Researcher: The target is a Streptomyces acyl carrier protein: MTAYDTLKKIFVDDLKVPDDLIAPDATLKDIEFDSLALVELTVILERDLGVEIHEDELKELATLGDMARLVDERVAQAHA

The starting antibody Fv, numbered sequentially along each chain, is: VH: QVQLQESGPGLVKPSETLSLTCTVSGFSVNKYNSHWVRQAPGKGLEWLGVIQRSGETYYNTPFTSRLTISVDTSKNQFSLKLSSVTAADTAVYYCARSDRAVLDHWGQGTLVTVSS VL: EIVLTQSPDFQSVTPKEKVTITCRASQSAEDVLHWYQQKPDQSPKLLIKHANELESGIPSRFSGSGSGTDFTLTINSLEAEDAATYYCQQGLSQPLTFGQGTKLEIK

Predicted complex (target, then binder):
Amino acid sequence: MTAYDTLKKIFVDDLKVPDDLIAPDATLKDIEFDSLALVELTVILERDLGVEIHEDELKELATLGDMARLVDERVAQAHA
Amino acid sequence: QVQLQESGPGLVKPSETLSLTCTVSGFSVNKYNSHWVRQAPGKGLEWLGVIQRSGETYYNTPFTSRLTISVDTSKNQFSLKLSSVTAADTAVYYCARSDRAVLDHWGQGTLVTVSS
Amino acid sequence: EIVLTQSPDFQSVTPKEKVTITCRASQSAEDVLHWYQQKPDQSPKLLIKHANELESGIPSRFSGSGSGTDFTLTINSLEAEDAATYYCQQGLSQPLTFGQGTKLEIK
């Protein structure tokens, strides 16, 4: 399962984002994320993937695809 | 029928602003992300930037100081302005739309030549 | 920035033969990798989306495979009309990037 697919599952199942708003080129604004949603996402990512990504790193990203790239990078670093 | 068509001057003088418009039909410009891509003669494709359906813009790094992409929803158009052009900006300019990060429809392209 | 490197840059091929074009990403593009065909004096045309999904109206001799960093476009039985330049493009992360292109000619 790709990082993007994992993020999409978290958004839909845990964060209740409507499925039809989610695409690699969607922005945090497009899915109506606020600071609380970002904090919840960081907790879920650490719990489910074992990666530590802070809210301030997520705020700087343009799209959900950029977020998936960051997750992929962190998973790769953990295996190095 | 999803269609995109580029229009604008084919000749631009160095140091001036290159200005193009993409007129779309068969869809509303505010429902898809709108992109500009160019291709210098004999070269590959280069992504310039996007205006998201929400109005947010993202530009490829070399163009952040010179490029403006804008949309006019009432005319169902989006536009490109590239300032301070040089001969290196001579290219075929394509507009395209994306759906879920896929550039599924492209205009036919318009050649813009930068020459004194 | 995800850099895409295609191989080969150019290939001269005989009709009916199988053609394989590769695209390598400098970091994972997951499956958000698309293939385009561009014939002379034409705009690019989408062939394959999401690494392996054939676009509607595209002949079944075209197929795509791969994920992560290594991707392949295959033309199973080359036709004369397939002479074109082929580009891969990643849509995972901005800026969107294209491979440098692979030009196919018919012998």
């Amino acid at each position: 399962m790709t990082a993007y697919d994992t993020l999409k599952k978290i958004f839909v199942d845990d964060l209740k984002v409507p499925d039809d708003l989610i695409a690699p080129d969607a922005t945090l604004k497009d899915i109506e994320f606020d600071s609380l949603a970002l904090v919840e996402l960081t907790v879920i990512l650490e719990r489910d993937l074992g990666v530590e990504i802070h809210e301030d790193e997520l705020k700087e990203l343009a799209t959900l695809g950029d977020m998936a790239r960051l997750v992929d990078e962190r998973v790769a670093q953990a295996h190095a | 029928q999803v269609q995109l068509q580029e229009s604008g001057p084919g000749l631009v003088k160095p140091s001036e602003t290159l200005s193009l418009t993409c007129t779309v039909s068969g869809f509303s410009v505010n429902k898809y992300n709108s992109h500009w891509v160019r291709q210098a003669p004999g070269k590959g494709l280069e992504w310039l930037g996007v205006i998201q359906r929400s109005g947010e813009t993202y530009y490829n790094t070399p163009f952040t100081s010179r490029l403006t992409i804008s949309v006019d929803t009432s005319k169902n158009q989006f536009s490109l302005k590239l300032s301070s052009v040089t001969a290196a900006d001579t290219a075929v300019y394509y507009c395209a739309r994306s759906d879920r990060a896929v550039l599924d429809h492209w205009g036919q392209g318009t050649l813009v030549t930068v020459s004194s | 920035e995800i850099v895409l490197t295609q191989s080969p840059d150019f290939q001269s091929v005989t009709p009916k033969e199988k053609v394989t074009i590769t695209c390598r990403a400098s970091q994972s593009a997951e499956d958000v990798l698309h293939w385009y065909q561009q014939k002379p004096d034409q705009s690019p045309k989408l062939l394959i989306k999401h690494a392996n999904e054939l676009e509607s109206g595209i002949p079944s001799r075209f197929s795509g495979s791969g994920s992560g960093t290594d991707f392949t476009l295959t033309i199973n039985s080359l036709e004369a009309e397939d002479a074109a330049t082929y580009y891969c493009q990643q849509g995972l992360s901005q800026p969107l990037t294209f491979g440098q292109g692979t030009k196919l000619e018919i012998k």

Modeller: All structures and binding effects discussed here are predicted rather than measured.

Researcher: The first mutant changes VH arginine 100 to tryptophan, VL valine 32 to leucine and VL leucine 92 to phenylalanine. What happens?

Modeller: VH Arg100 hydrogen-bonds to the target's Ile22 backbone and touches Ala23. VL Val32 meets target Pro24, and VL Leu92 meets target Gly65 and Arg69. The mutant ranks far worse, with no reliable pose. The larger side chains may crowd the interface, but none can be singled out.

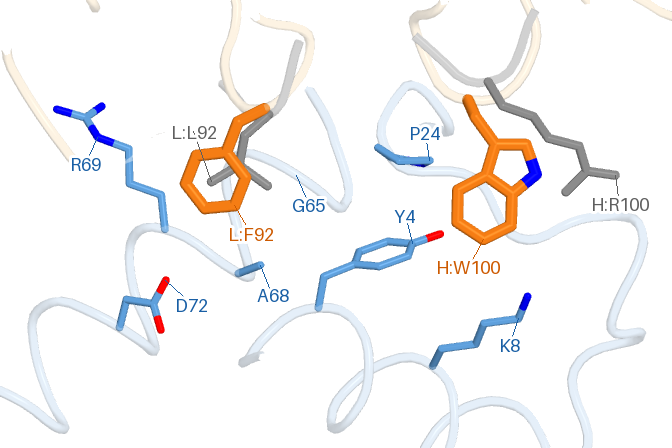
VH arginine 100 to tryptophan and VL leucine 92 to phenylalanine, old side chains gray and new orange, with target residues including Pro24, Gly65 and Arg69 in blue. Here and below, any dashes link polar atoms that lie close in one sampled model; the text counts only contacts that most of the models share.

Researcher: What about VH glutamate 56 to tyrosine, tyrosine 58 to tryptophan and arginine 100 to threonine?

Modeller: VH Glu56 hydrogen-bonds to target Thr27, VH Tyr58 rests against target Thr27 and Ala62, and VH Arg100 holds target Ile22 and Ala23. This also ranks far worse. The model cannot place it with confidence, so contacts offer no explanation.

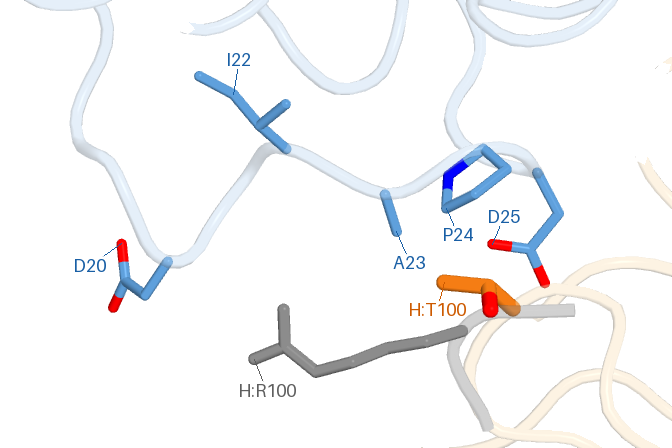
VH arginine 100 to threonine, overlaid on the parent's pose near target Ile22 and Ala23.

Researcher: And VH tyrosine 58 to phenylalanine, VH arginine 100 to histidine and VL glutamine 27 to tyrosine?

Modeller: The VH residues start with those same contacts, and VL Gln27 touches target Arg69. This mutant ranks better and becomes the parent sequence. VH Phe58 still meets target Thr27 and Ala62, so the hydroxyl seems dispensable. VH His100 keeps target Ala23 but loses the backbone bond. VL Tyr27 lies against target Arg69 and Glu73 and hydrogen-bonds to Asp72. Which change helps is unresolved.

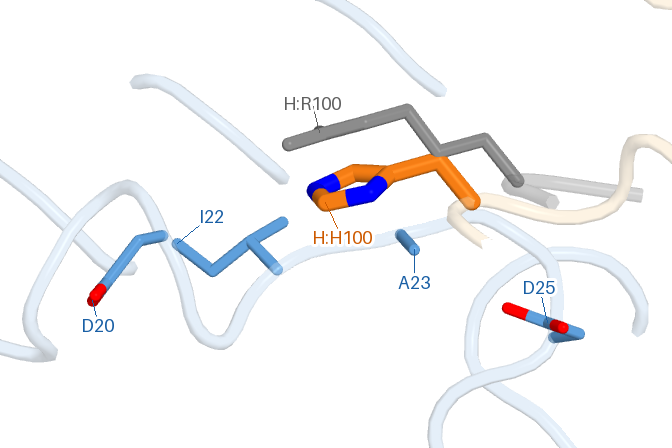
VH arginine 100 to histidine, with target Ile22, Ala23 and Asp25.

Researcher: How does VH serine 54 to methionine fare?

Modeller: The serine touches target Lys29. The ranking is essentially unchanged, so the parent sequence stays. Methionine contacts target Lys29 and Asp30, and its backbone bonds to that lysine. Extra contact here evidently adds little.

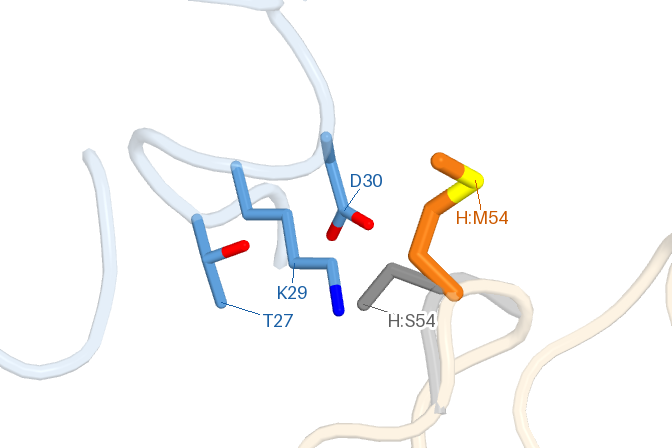
VH serine 54 to methionine, with target Thr27, Lys29 and Asp30.

Researcher: What about VH phenylalanine 58 to isoleucine, VH alanine 101 to isoleucine and VL tyrosine 27 to asparagine?

Modeller: VH Phe58 covers target Thr27 and Ala62, and VL Tyr27 reaches target Arg69, Asp72 and Glu73. VH Ala101 sits against target Asp25 and gives it a backbone hydrogen bond. The combination ranks far worse and has no dependable pose. Branching beside that aspartate may be awkward, though the changes are confounded.

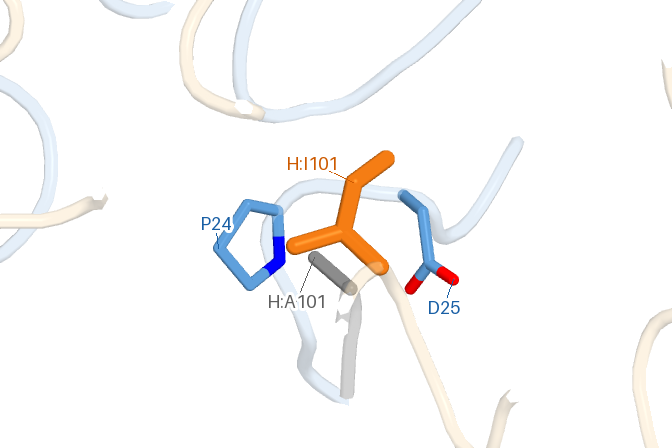
VH alanine 101 to isoleucine, overlaid on the parent's pose near target Pro24 and Asp25.

Researcher: And VL leucine 92 to serine?

Modeller: This CDR-L3 leucine lies against target Gly65. Serine ranks far worse. The antibody docks differently, with the serine's backbone bonding to target Lys59. Glycine leaves the helix surface open, and serine is probably too small and polar to cover it.

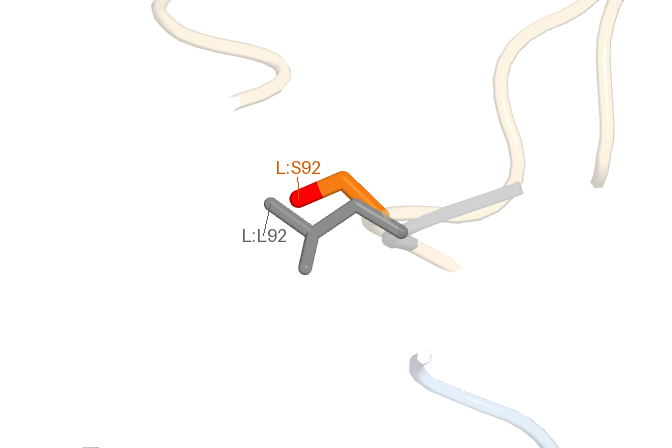
VL leucine 92 to serine, with the parent overlaid on the mutant's pose.

Researcher: What does VH alanine 101 to valine do?

Modeller: The alanine, in CDR-H3, touches target Asp25 and bonds to it through the backbone. The mutant ranks far worse. Valine still touches the aspartate, but the backbone bond disappears, and a new one from VH His100 apparently cannot compensate. A branched side chain probably keeps the loop from seating closely.

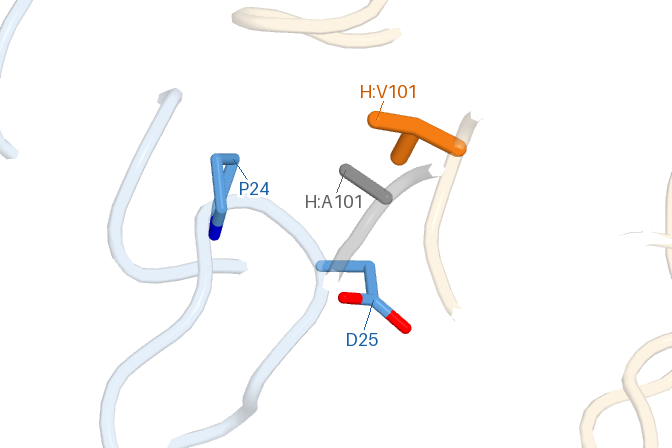
VH alanine 101 to valine, with target Pro24 and Asp25.

Researcher: How about VL tyrosine 27 to lysine?

Modeller: The tyrosine contacts target Arg69, Asp72 and Glu73. Lysine ranks about level and is not kept. It retains only the arginine contact, suggesting that the tyrosine's hydrogen bond brings little net benefit.

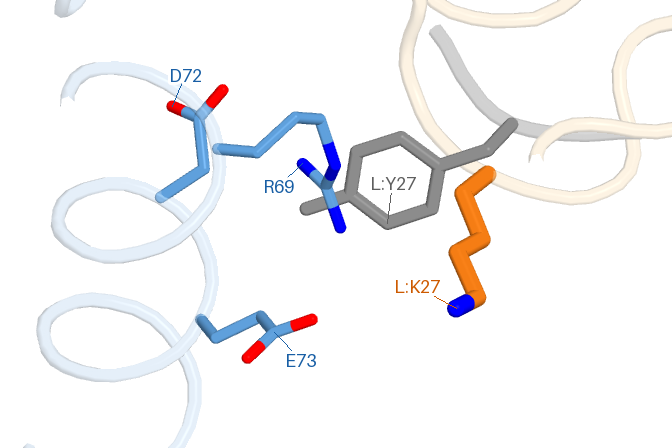
VL tyrosine 27 to lysine, with target Arg69, Asp72 and Glu73.

Researcher: And VL serine 93 to phenylalanine?

Modeller: The serine hydrogen-bonds to target Asp66. With phenylalanine, the design ranks far worse. The ring spreads over target Gly65, Asp66 and Arg69, likely covering a carboxylate while depriving it of a polar partner.

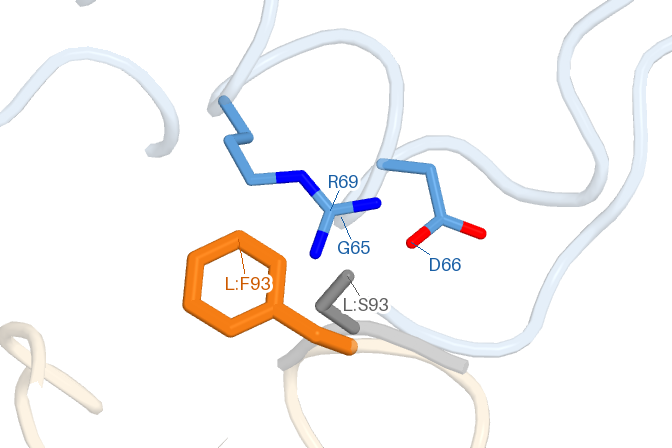
VL serine 93 to phenylalanine, with target Gly65, Asp66 and Arg69.

Researcher: What comes of VH glutamate 56 to lysine?

Modeller: This CDR-H2 glutamate bonds to target Thr27 and touches Lys29, though it lies near the target's similarly charged Asp30. Reversing the charge ranks far worse, leaving no trustworthy pose. Losing the threonine bond and facing the target's lysine with a positive charge may outweigh any relief from repulsion.

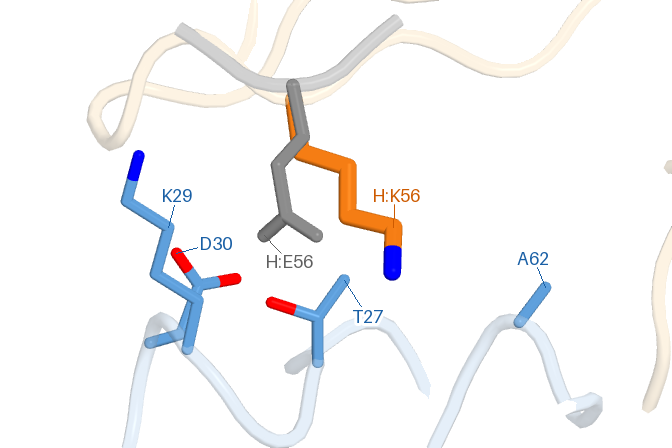
VH glutamate 56 to lysine, overlaid on the parent's pose near target Thr27, Lys29 and Asp30.

Researcher: What about VL tyrosine 27 to leucine?

Modeller: Again, the tyrosine meets target Arg69, Asp72 and Glu73. Leucine ranks better, and this mutant becomes the parent sequence. It only grazes target Arg69, so the contacts do not explain the gain.

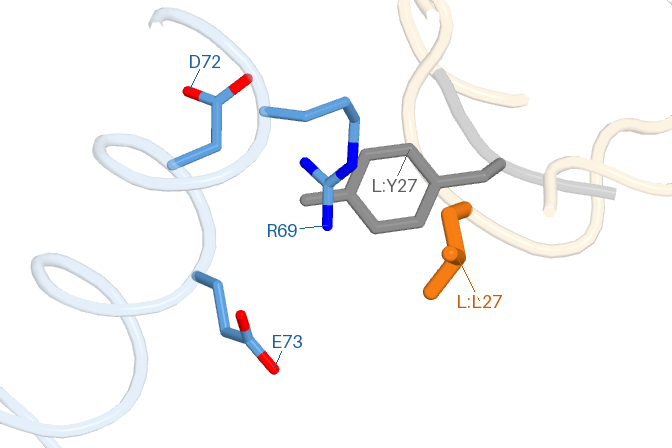
VL tyrosine 27 to leucine, with target Arg69, Asp72 and Glu73.

Researcher: And VL glutamate 30 to leucine, leucine 92 to asparagine and glutamine 94 to lysine?

Modeller: VL Glu30 hydrogen-bonds to target Thr2 and the backbone of Ala3 and Tyr4. VL Leu92 covers target Gly65, and the VL Gln94 backbone bonds to target Asp66. Together the changes rank far worse. The pose shifts: VL Leu30 merely brushes the target's Gly65 helix, VL Asn92 bonds through its backbone to target Thr63, and VL Lys94 reaches the target's Asp25 backbone. Glutamate suits the exposed amides at a helix's start, so losing that cap may contribute.

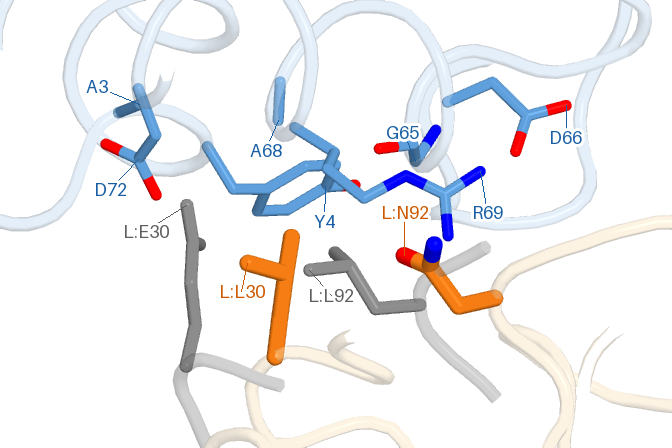
VL glutamate 30 to leucine and leucine 92 to asparagine, with target Ala3, Tyr4, Gly65 and Arg69.

Researcher: How about VH glutamate 56 to isoleucine, VH phenylalanine 58 to valine and VL serine 93 to threonine?

Modeller: The VH pair contacts target Thr27, Lys29 and Ala62, while VL Ser93 bonds to target Asp66 and touches Arg69. This one ranks far worse, and its placement is uncertain. Removing both the carboxylate and the ring around target Thr27 is a plausible cause.

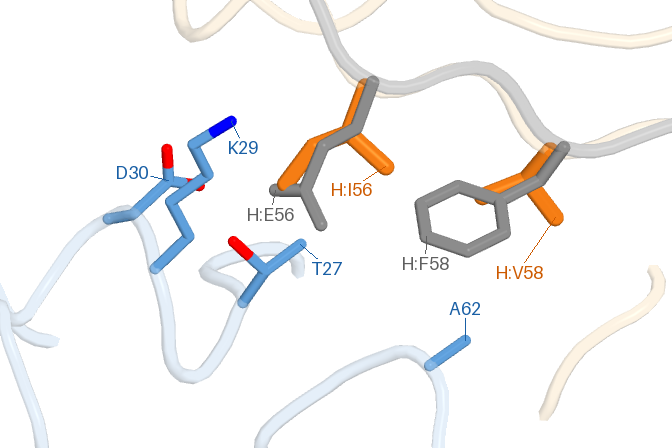
VH glutamate 56 to isoleucine and phenylalanine 58 to valine, overlaid on the parent's pose near target Thr27, Lys29 and Ala62.

Researcher: What about VH phenylalanine 58 to tyrosine, VH alanine 101 to proline and VL glutamate 30 to glutamine?

Modeller: The old residues respectively meet target Thr27 and Ala62, target Asp25, and target Thr2 through Tyr4. The result ranks far worse, without a convincing pose. Proline has no backbone amide hydrogen to offer the aspartate, which makes it a suspect, though its effect is not isolated.

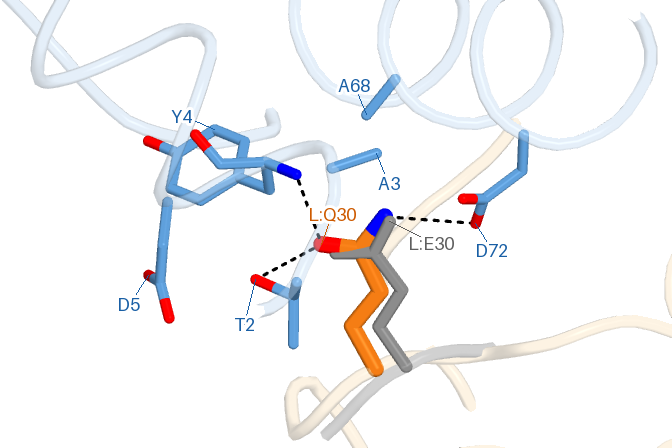
VL glutamate 30 to glutamine, with target Thr2, Ala3 and Tyr4.

Researcher: And VH serine 98 to methionine?

Modeller: This CDR-H3 serine hydrogen-bonds to target Asp25. The mutant ranks better, and the change is kept. Methionine rests against the aspartate instead, while VH Asn33 gains a bond to that residue's backbone. Because the carboxylate keeps other polar partners, trading this bond for packing may be affordable.

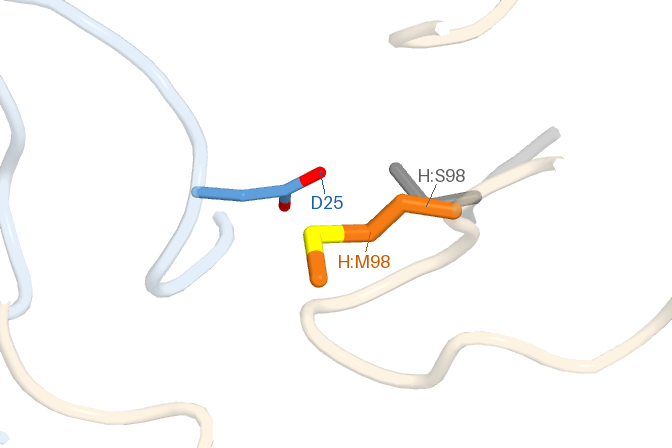
VH serine 98 to methionine, with target Asp25.

Researcher: Which design is best overall?

Modeller: The one carrying VH Phe58, Met98 and His100 with VL Leu27. It ranks far better than the start, and its interface is confidently predicted: VH: QVQLQESGPGLVKPSETLSLTCTVSGFSVNKYNSHWVRQAPGKGLEWLGVIQRSGETFYNTPFTSRLTISVDTSKNQFSLKLSSVTAADTAVYYCARMDHAVLDHWGQGTLVTVSS VL: EIVLTQSPDFQSVTPKEKVTITCRASLSAEDVLHWYQQKPDQSPKLLIKHANELESGIPSRFSGSGSGTDFTLTINSLEAEDAATYYCQQGLSQPLTFGQGTKLEIK

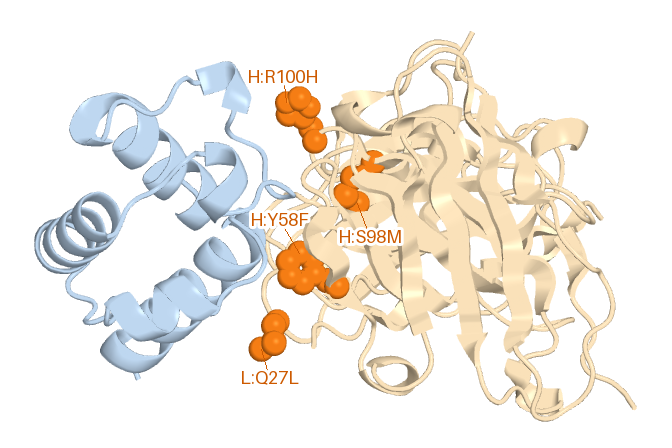
The whole final complex, target pale blue and binder pale orange, with side chains that differ from the start as orange spheres.

Researcher: What does this target want from a binder?

Modeller: The predictions favor surrounding target Asp25 with hydrogen bonds from VH Asn33, VH Gln52 and the backbone of a small VH Ala101, with VH Met98 packed alongside. Around target Thr27, they favor an acidic VH Glu56 and probably an aromatic ring at VH 58. VL Leu92 supplies nonpolar cover for target Gly65, VL Ser93 and the VL Gln94 backbone bond to target Asp66, and VL Glu30 appears to cap the target's first helix. VH 54 and VL 27 are more tolerant, with leucine preferred at the latter.

They disfavor branching at VH 101, lysine at VH 56, a small polar residue at VL 92 and a bulky ring at VL 93. Added contact alone does not ensure better predicted binding.